User: A proline in a loop lies within the binding site on this target, a bacterial CHY-type domain-containing protein. What makes a helical minibinder fit there?

Target sequence: MERPVVRGAVVDDETRCAHYHGPSDIIAIKFRCCGEFYPCFRCHQDAADHPIERWPIADQEQPAVLCGACGHVLTVRGYLDSSGCPSCSAQFNERCALHHHLYFEPASV

Starting binder: SLLRMIQRLYREIDRMWARFKRLKRRVDRMSGGEQRRWEPTLRRMRRAVMRLQAFIIDLADQLGGQ

Reply: Comparing replacements in the binder can show that. The starting design is the current lead, and replacements carry forward only when they improve on it. All structures and effects on binding here are computed predictions, not laboratory measurements.

User: What does Trp17Arg/Ile57Asn do?

Reply: Trp17, on the binder's first helix, contacts target Pro51 and Glu53, while Ile57, on the second, rests against target Phe41, Arg42 and Leu102. The pair is predicted to be damaging. No reliable binding mode emerges, perhaps because two hydrophobic side chains turn polar.

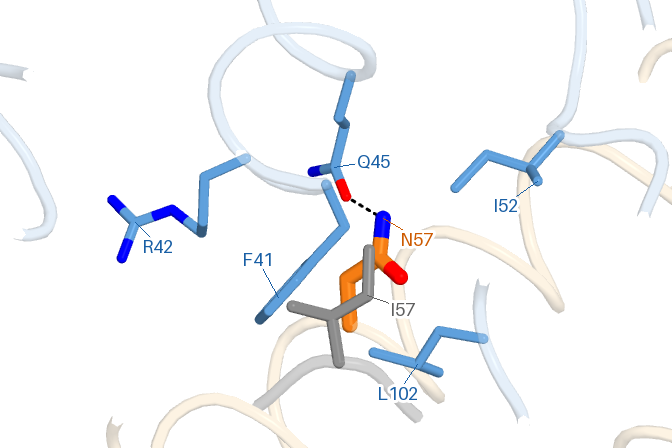
Ile57Asn, with the old side chain gray, the new one orange, and target residues including Phe41, Arg42 and Leu102 blue. Only one of the repeated predictions is pictured each time, with dashes for its possible hydrogen bonds; only those that persist from model to model count as bonds in the text.

User: And Arg46Thr/Gln53Phe?

Reply: Both original residues reach target Pro51 from the second helix, and Gln53 hydrogen-bonds to the backbone of target Ile52. This design is predicted to be damaging. Its placement is uncertain; phenylalanine cannot make that bond, but either replacement could be responsible.

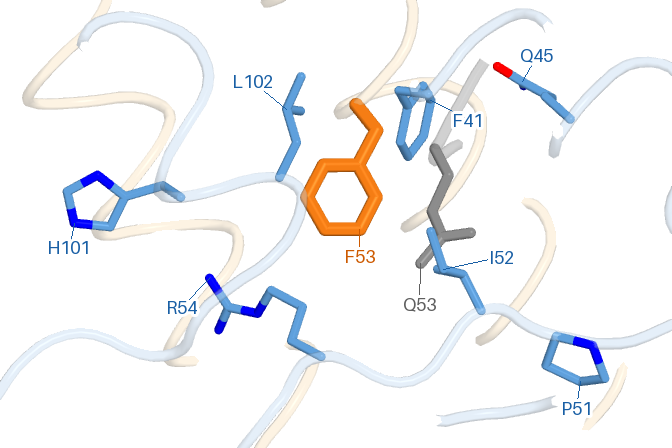
Gln53Phe near target Gln45, Pro51 and Ile52.

User: How about Met50Ile/Ile57Leu?

Reply: Met50 lies along target Asp49, His50 and Pro51, and Ile57 against target Phe41, Arg42 and Leu102. These replacements are predicted to be tolerated, without gain, so neither is kept. Ile50 still meets target His50 and Pro51, and Leu57 target Phe41 and Leu102, suggesting that similar hydrophobic shapes suffice.

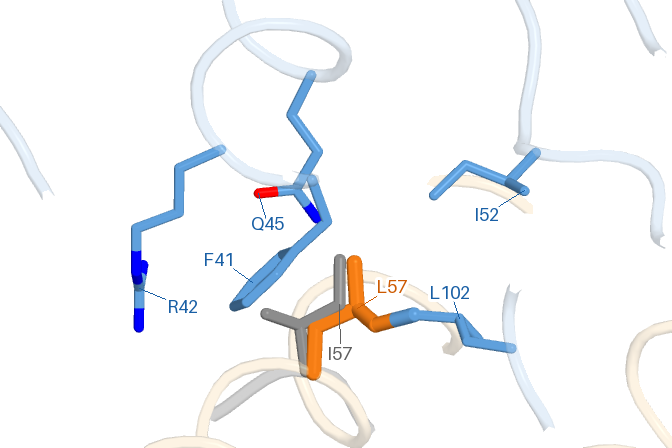
Ile57Leu beside target Phe41, Gln45 and Leu102.

User: What happens with Val49Tyr?

Reply: Val49 leans on target Pro51 from the second helix, and this replacement is predicted to be damaging. Tyrosine finds no stable partner, and binder Ile57 loses target Leu102. The ring may be too bulky here.

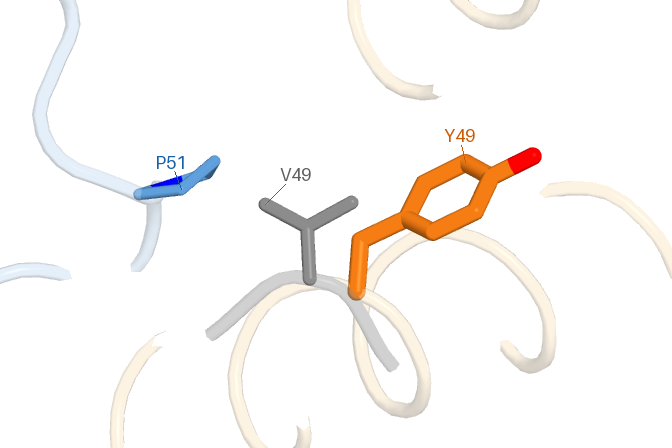
Val49Tyr beside target Pro51.

User: And Arg46Leu/Ile57Glu?

Reply: Arg46 touches target Pro51, while Ile57 covers the target's Phe41 patch. The combination is predicted to be damaging, with no dependable complex. A carboxylate against hydrophobic surface is a plausible cause, as is losing the arginine.

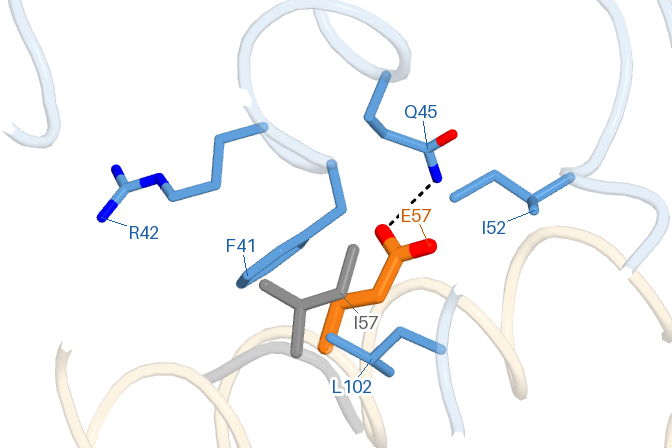
Ile57Glu near target Phe41, Arg42 and Leu102.

User: What about Gly65Ser?

Reply: Gly65, near the binder's C-terminus, has no lasting target contact. Serine is predicted to be neutral, probably because it also stays clear of the interface.

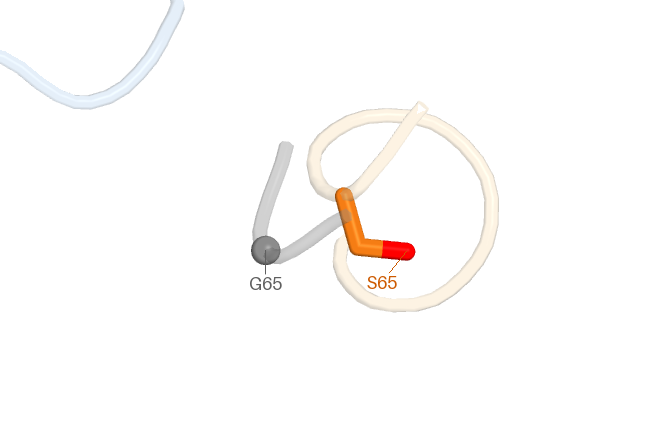
Gly65Ser, with no target residue near enough to draw.

User: How does Trp17Met fare?

Reply: Trp17 touches target Pro51 and hydrogen-bonds to target Glu53. Methionine is predicted to be tolerated. It touches both without the hydrogen bond, which therefore seems dispensable.

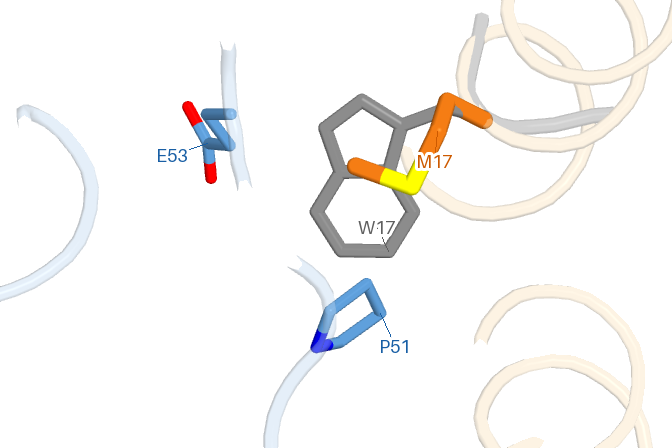
Trp17Met beside target Pro51 and Glu53.

User: And Trp17Glu/Ala54Thr?

Reply: Trp17 lies on target Pro51 and Glu53, whereas Ala54 only grazes target Gln45. Together the replacements are predicted to be tolerated. Glu17 brushes target Pro51 and Ile52, and Thr54 target Phe41 and Gln45. The contacts don't explain why the lost packing matters so little.

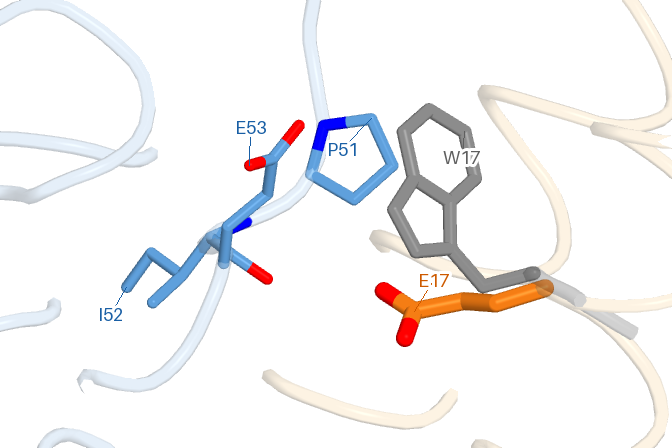
Trp17Glu near target Pro51, Ile52 and Glu53.

User: What does Ile57Phe do?

Reply: Ile57 meets target Phe41, Arg42 and Leu102, and a ring there is predicted to be neutral. It additionally reaches target Tyr20 and His99, but binder Asp61 loses its hydrogen bond to that histidine, possibly cancelling the gain.

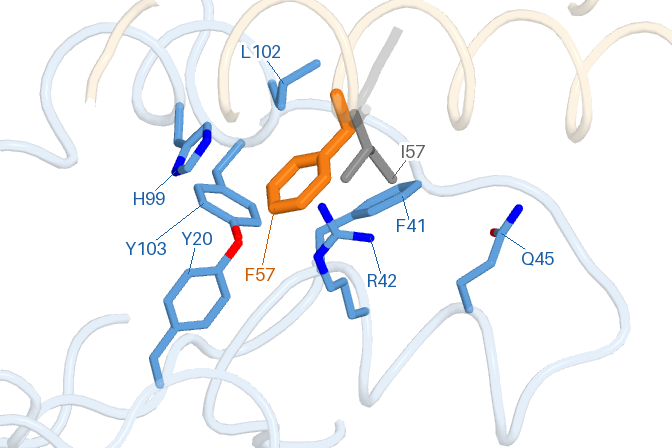
Ile57Phe among target Tyr20, Phe41, Arg42, His99 and Leu102.

User: And Val49Ala/Asp61Asn?

Reply: Val49 touches target Pro51; Asp61, late in the second helix, forms a salt bridge with target Arg42 and hydrogen bonds with target Tyr20 and His99. The design is predicted to be tolerated. Both new residues make only faint contact, but the first helix may compensate with new contacts to target His50, Pro51 and Arg54.

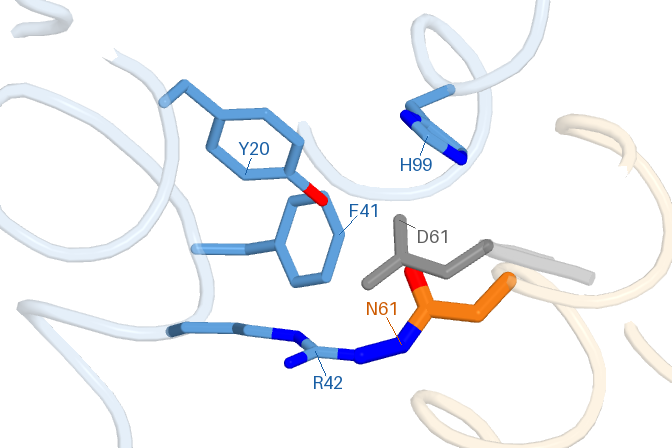
Asp61Asn near target Tyr20, Phe41, Arg42 and His99.

User: What about Ala60Tyr?

Reply: Ala60 skims target Leu98 and His99. Tyrosine is predicted to be tolerated. It settles against both and target Leu102, while binder Leu3 loses target Leu98, perhaps an even trade.

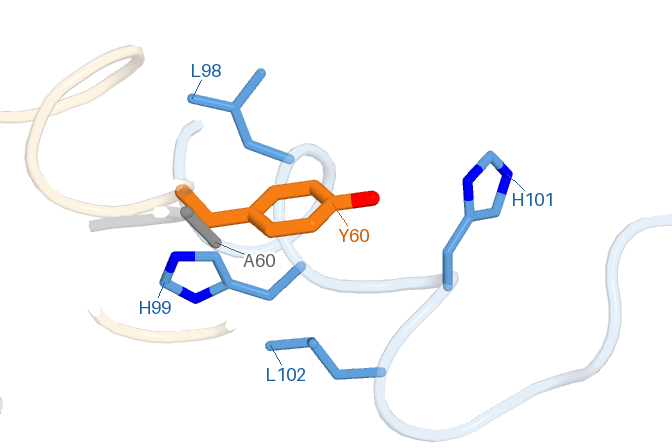
Ala60Tyr beside target Leu98, His99 and Leu102.

User: What happens with Arg46Tyr?

Reply: Arg46 rests against target Pro51. Tyrosine is predicted to be damaging, leaving the starting design as the current lead. The binder can no longer be placed reliably, as in both other designs lacking this arginine. A flexible, positive side chain may suit the neighborhood of target Asp49.

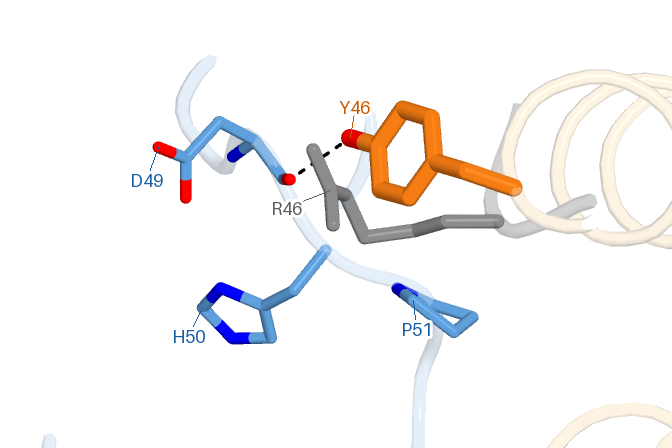
Arg46Tyr near target Asp49, His50 and Pro51.

User: How does Asp14Met fare?

Reply: Asp14, on the first helix, forms a salt bridge with target Arg54. Methionine is predicted to be strongly advantageous, and this design becomes the current lead. Binder Met14 and Ile13 now press on target Pro51, Trp17 trades target Glu53 for His50, and binder Gln7 hydrogen-bonds to target Arg54. Enclosing the proline's nonpolar ring is probably worth more than the salt bridge.

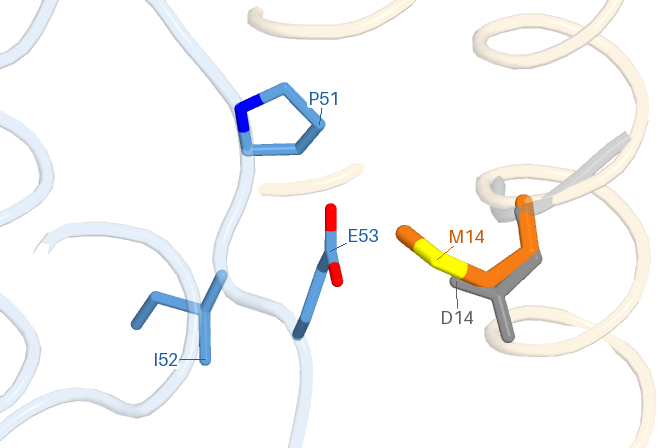
Asp14Met beside target Pro51, Ile52 and Glu53, with the old binder laid onto the new pose.

User: And Gln7Asp/Tyr10Met?

Reply: Both sit on the first helix. In the current lead, Gln7 hydrogen-bonds to target Arg54 and touches target Pro106, while Tyr10 lies against target Phe41 and Arg54 and hydrogen-bonds to the backbone of target Leu102. The pair is predicted to be advantageous and joins Met14 in the current lead. Asp7 makes a salt bridge with target Arg54, and Met10 nestles among target Ile52, Arg54 and Leu102. Charge pairing and flexible hydrophobic packing may both help, though this design cannot separate them.

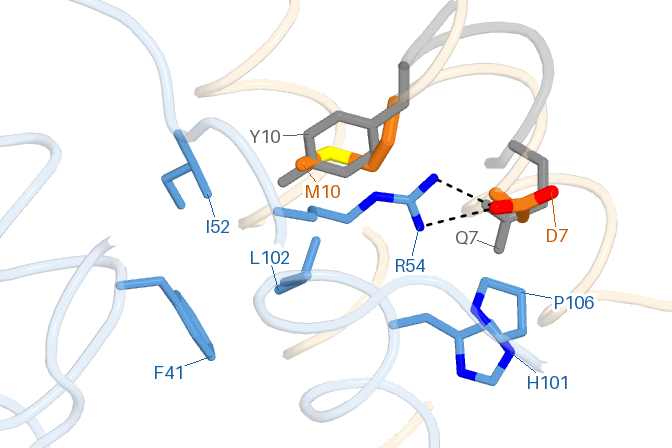
Gln7Asp/Tyr10Met among target Phe41, Ile52, Arg54, Leu102 and Pro106.

User: What does Ala54Gln do?

Reply: Binder Ala54, on the second helix, just reaches target Gln45. Glutamine is predicted to be neutral and is not kept. It adds a hydrogen bond to that residue, which may merely replace bonds both side chains would make with water.

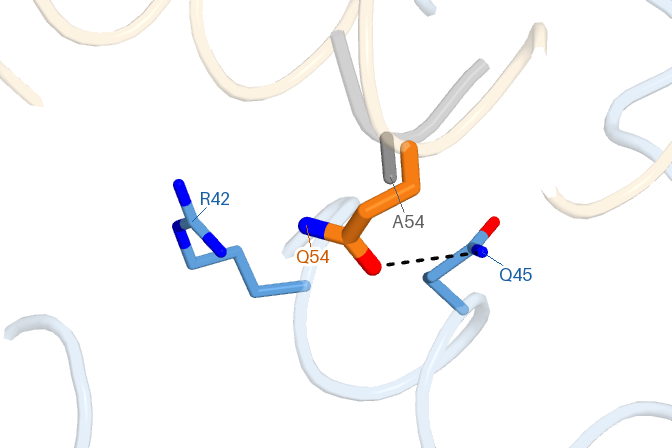
Ala54Gln beside target Arg42 and Gln45.

User: How about Arg4Glu/Asp7Gln?

Reply: Arg4, near the binder's N-terminus, grazes target Val109, and Asp7 pairs with target Arg54. Replacing both is predicted to be damaging. Glu4 finds no lasting partner, Gln7 hydrogen-bonds to target Arg54 and His101, and binder Met10 loses target Ile52. The missing salt bridge is a likely cause, although Glu4 may contribute.

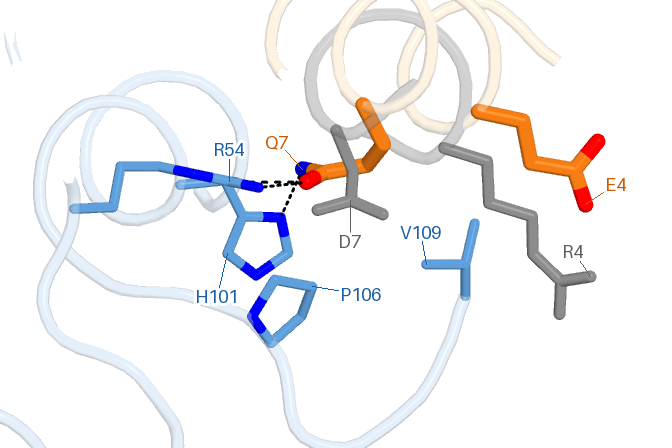
Arg4Glu/Asp7Gln near target Arg54, His101, Pro106 and Val109.

User: And Arg11Tyr/Met50Ser?

Reply: Arg11, on the first helix, sits close to the similarly charged target Arg54. Met50 covers target His50 and Pro51, and its backbone hydrogen-bonds to target Gln45. This design is predicted to be severely damaging. Tyr11 only brushes target Arg54 and Glu105, Ser50 hardly reaches target Gln45, and binder Arg46 loses a salt bridge to target Asp49. Uncovering the proline loop may outweigh any relief of charge repulsion.

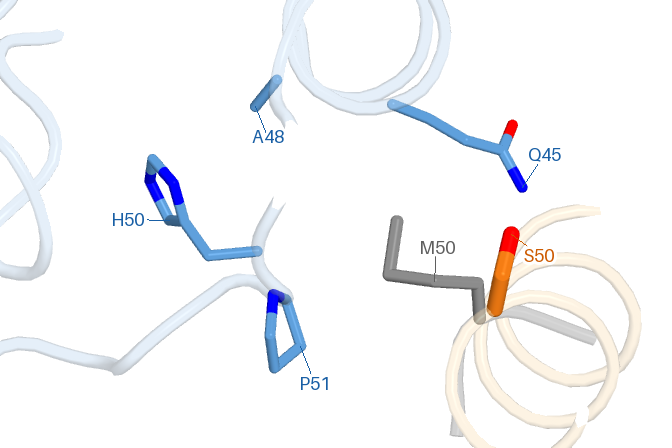
Met50Ser near target Gln45, Ala48, His50 and Pro51.

User: What happens with Trp17Leu/Ala60Trp?

Reply: Trp17 rests on target His50 and Pro51, while Ala60 skims target Leu98, His99 and Leu102. Together these replacements are predicted to be strongly damaging. Leu17 meets target Pro51 and Glu53, and Trp60 target Leu98 and His99, but binder Met10, Ile13 and Met14 lose contacts with the proline loop. Both positions accept other replacements in the starting design, so this pair may disturb the current lead's particular fit.

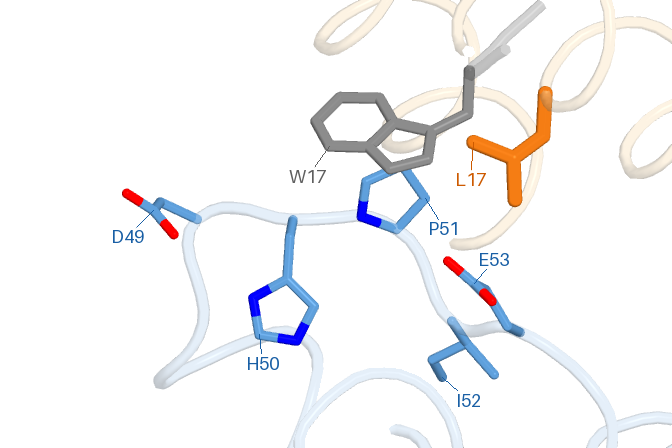
Trp17Leu beside target His50, Pro51 and Glu53.

User: What about Gln53Tyr/Asp61Asn?

Reply: Gln53 hydrogen-bonds to target Gln45 and the backbone of target Ile52; Asp61 engages target Tyr20, Arg42 and His99. The combination is predicted to be severely damaging. Tyr53 reaches target His44 but makes neither original bond, Asn61 loses the salt bridge and hydrogen bonds, and binder Met50 leaves target Pro51. Since Asn61 is tolerated in an earlier design, crowding by the ring is suspect, but that design has a different background.

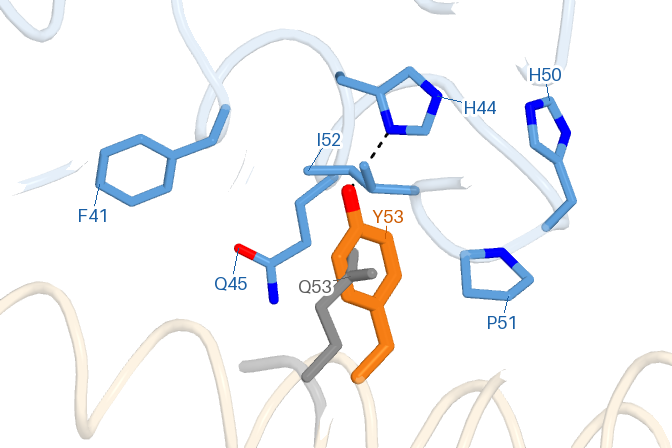
Gln53Tyr among target His44, Gln45, His50, Pro51 and Ile52.

User: Which design is best overall, and what does this target want?

Reply: The best is Gln7Asp/Tyr10Met/Asp14Met, predicted to be far better than the starting design, with a confidently modelled interface.

Final binder: SLLRMIDRLMREIMRMWARFKRLKRRVDRMSGGEQRRWEPTLRRMRRAVMRLQAFIIDLADQLGGQ

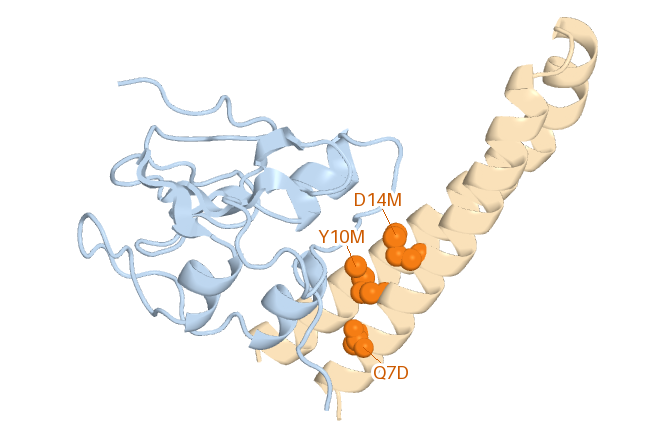
The final complex, with the target pale blue, the binder pale orange, and the side chains that differ from the start as orange spheres.

The predictions favor a hydrophobic collar around target Pro51, formed by binder Ile13, Met14, Trp17, Val49 and Met50, with Met10 against neighboring target Ile52. Methionine at 14 gives the clearest gain, while position 17 is fairly permissive in the starting design. Binder position 57 suits isoleucine, leucine or phenylalanine against target Phe41, and binder Leu2, Leu3 and Ile6 cover target Leu98.

Around these patches, the predictions favor matched polar partners: binder Asp7 with target Arg54, binder Arg46 with target Asp49, binder Asp58 and Asp61 with target Arg42, and binder Gln53 with the backbone of target Ile52. They disfavor tyrosine at binder positions 46 and 49. Less certainly, because the evidence comes from paired replacements, they also disfavor aromatic rings at 53, serine at 50, polar side chains at 57, and leucine at 17 combined with tryptophan at 60.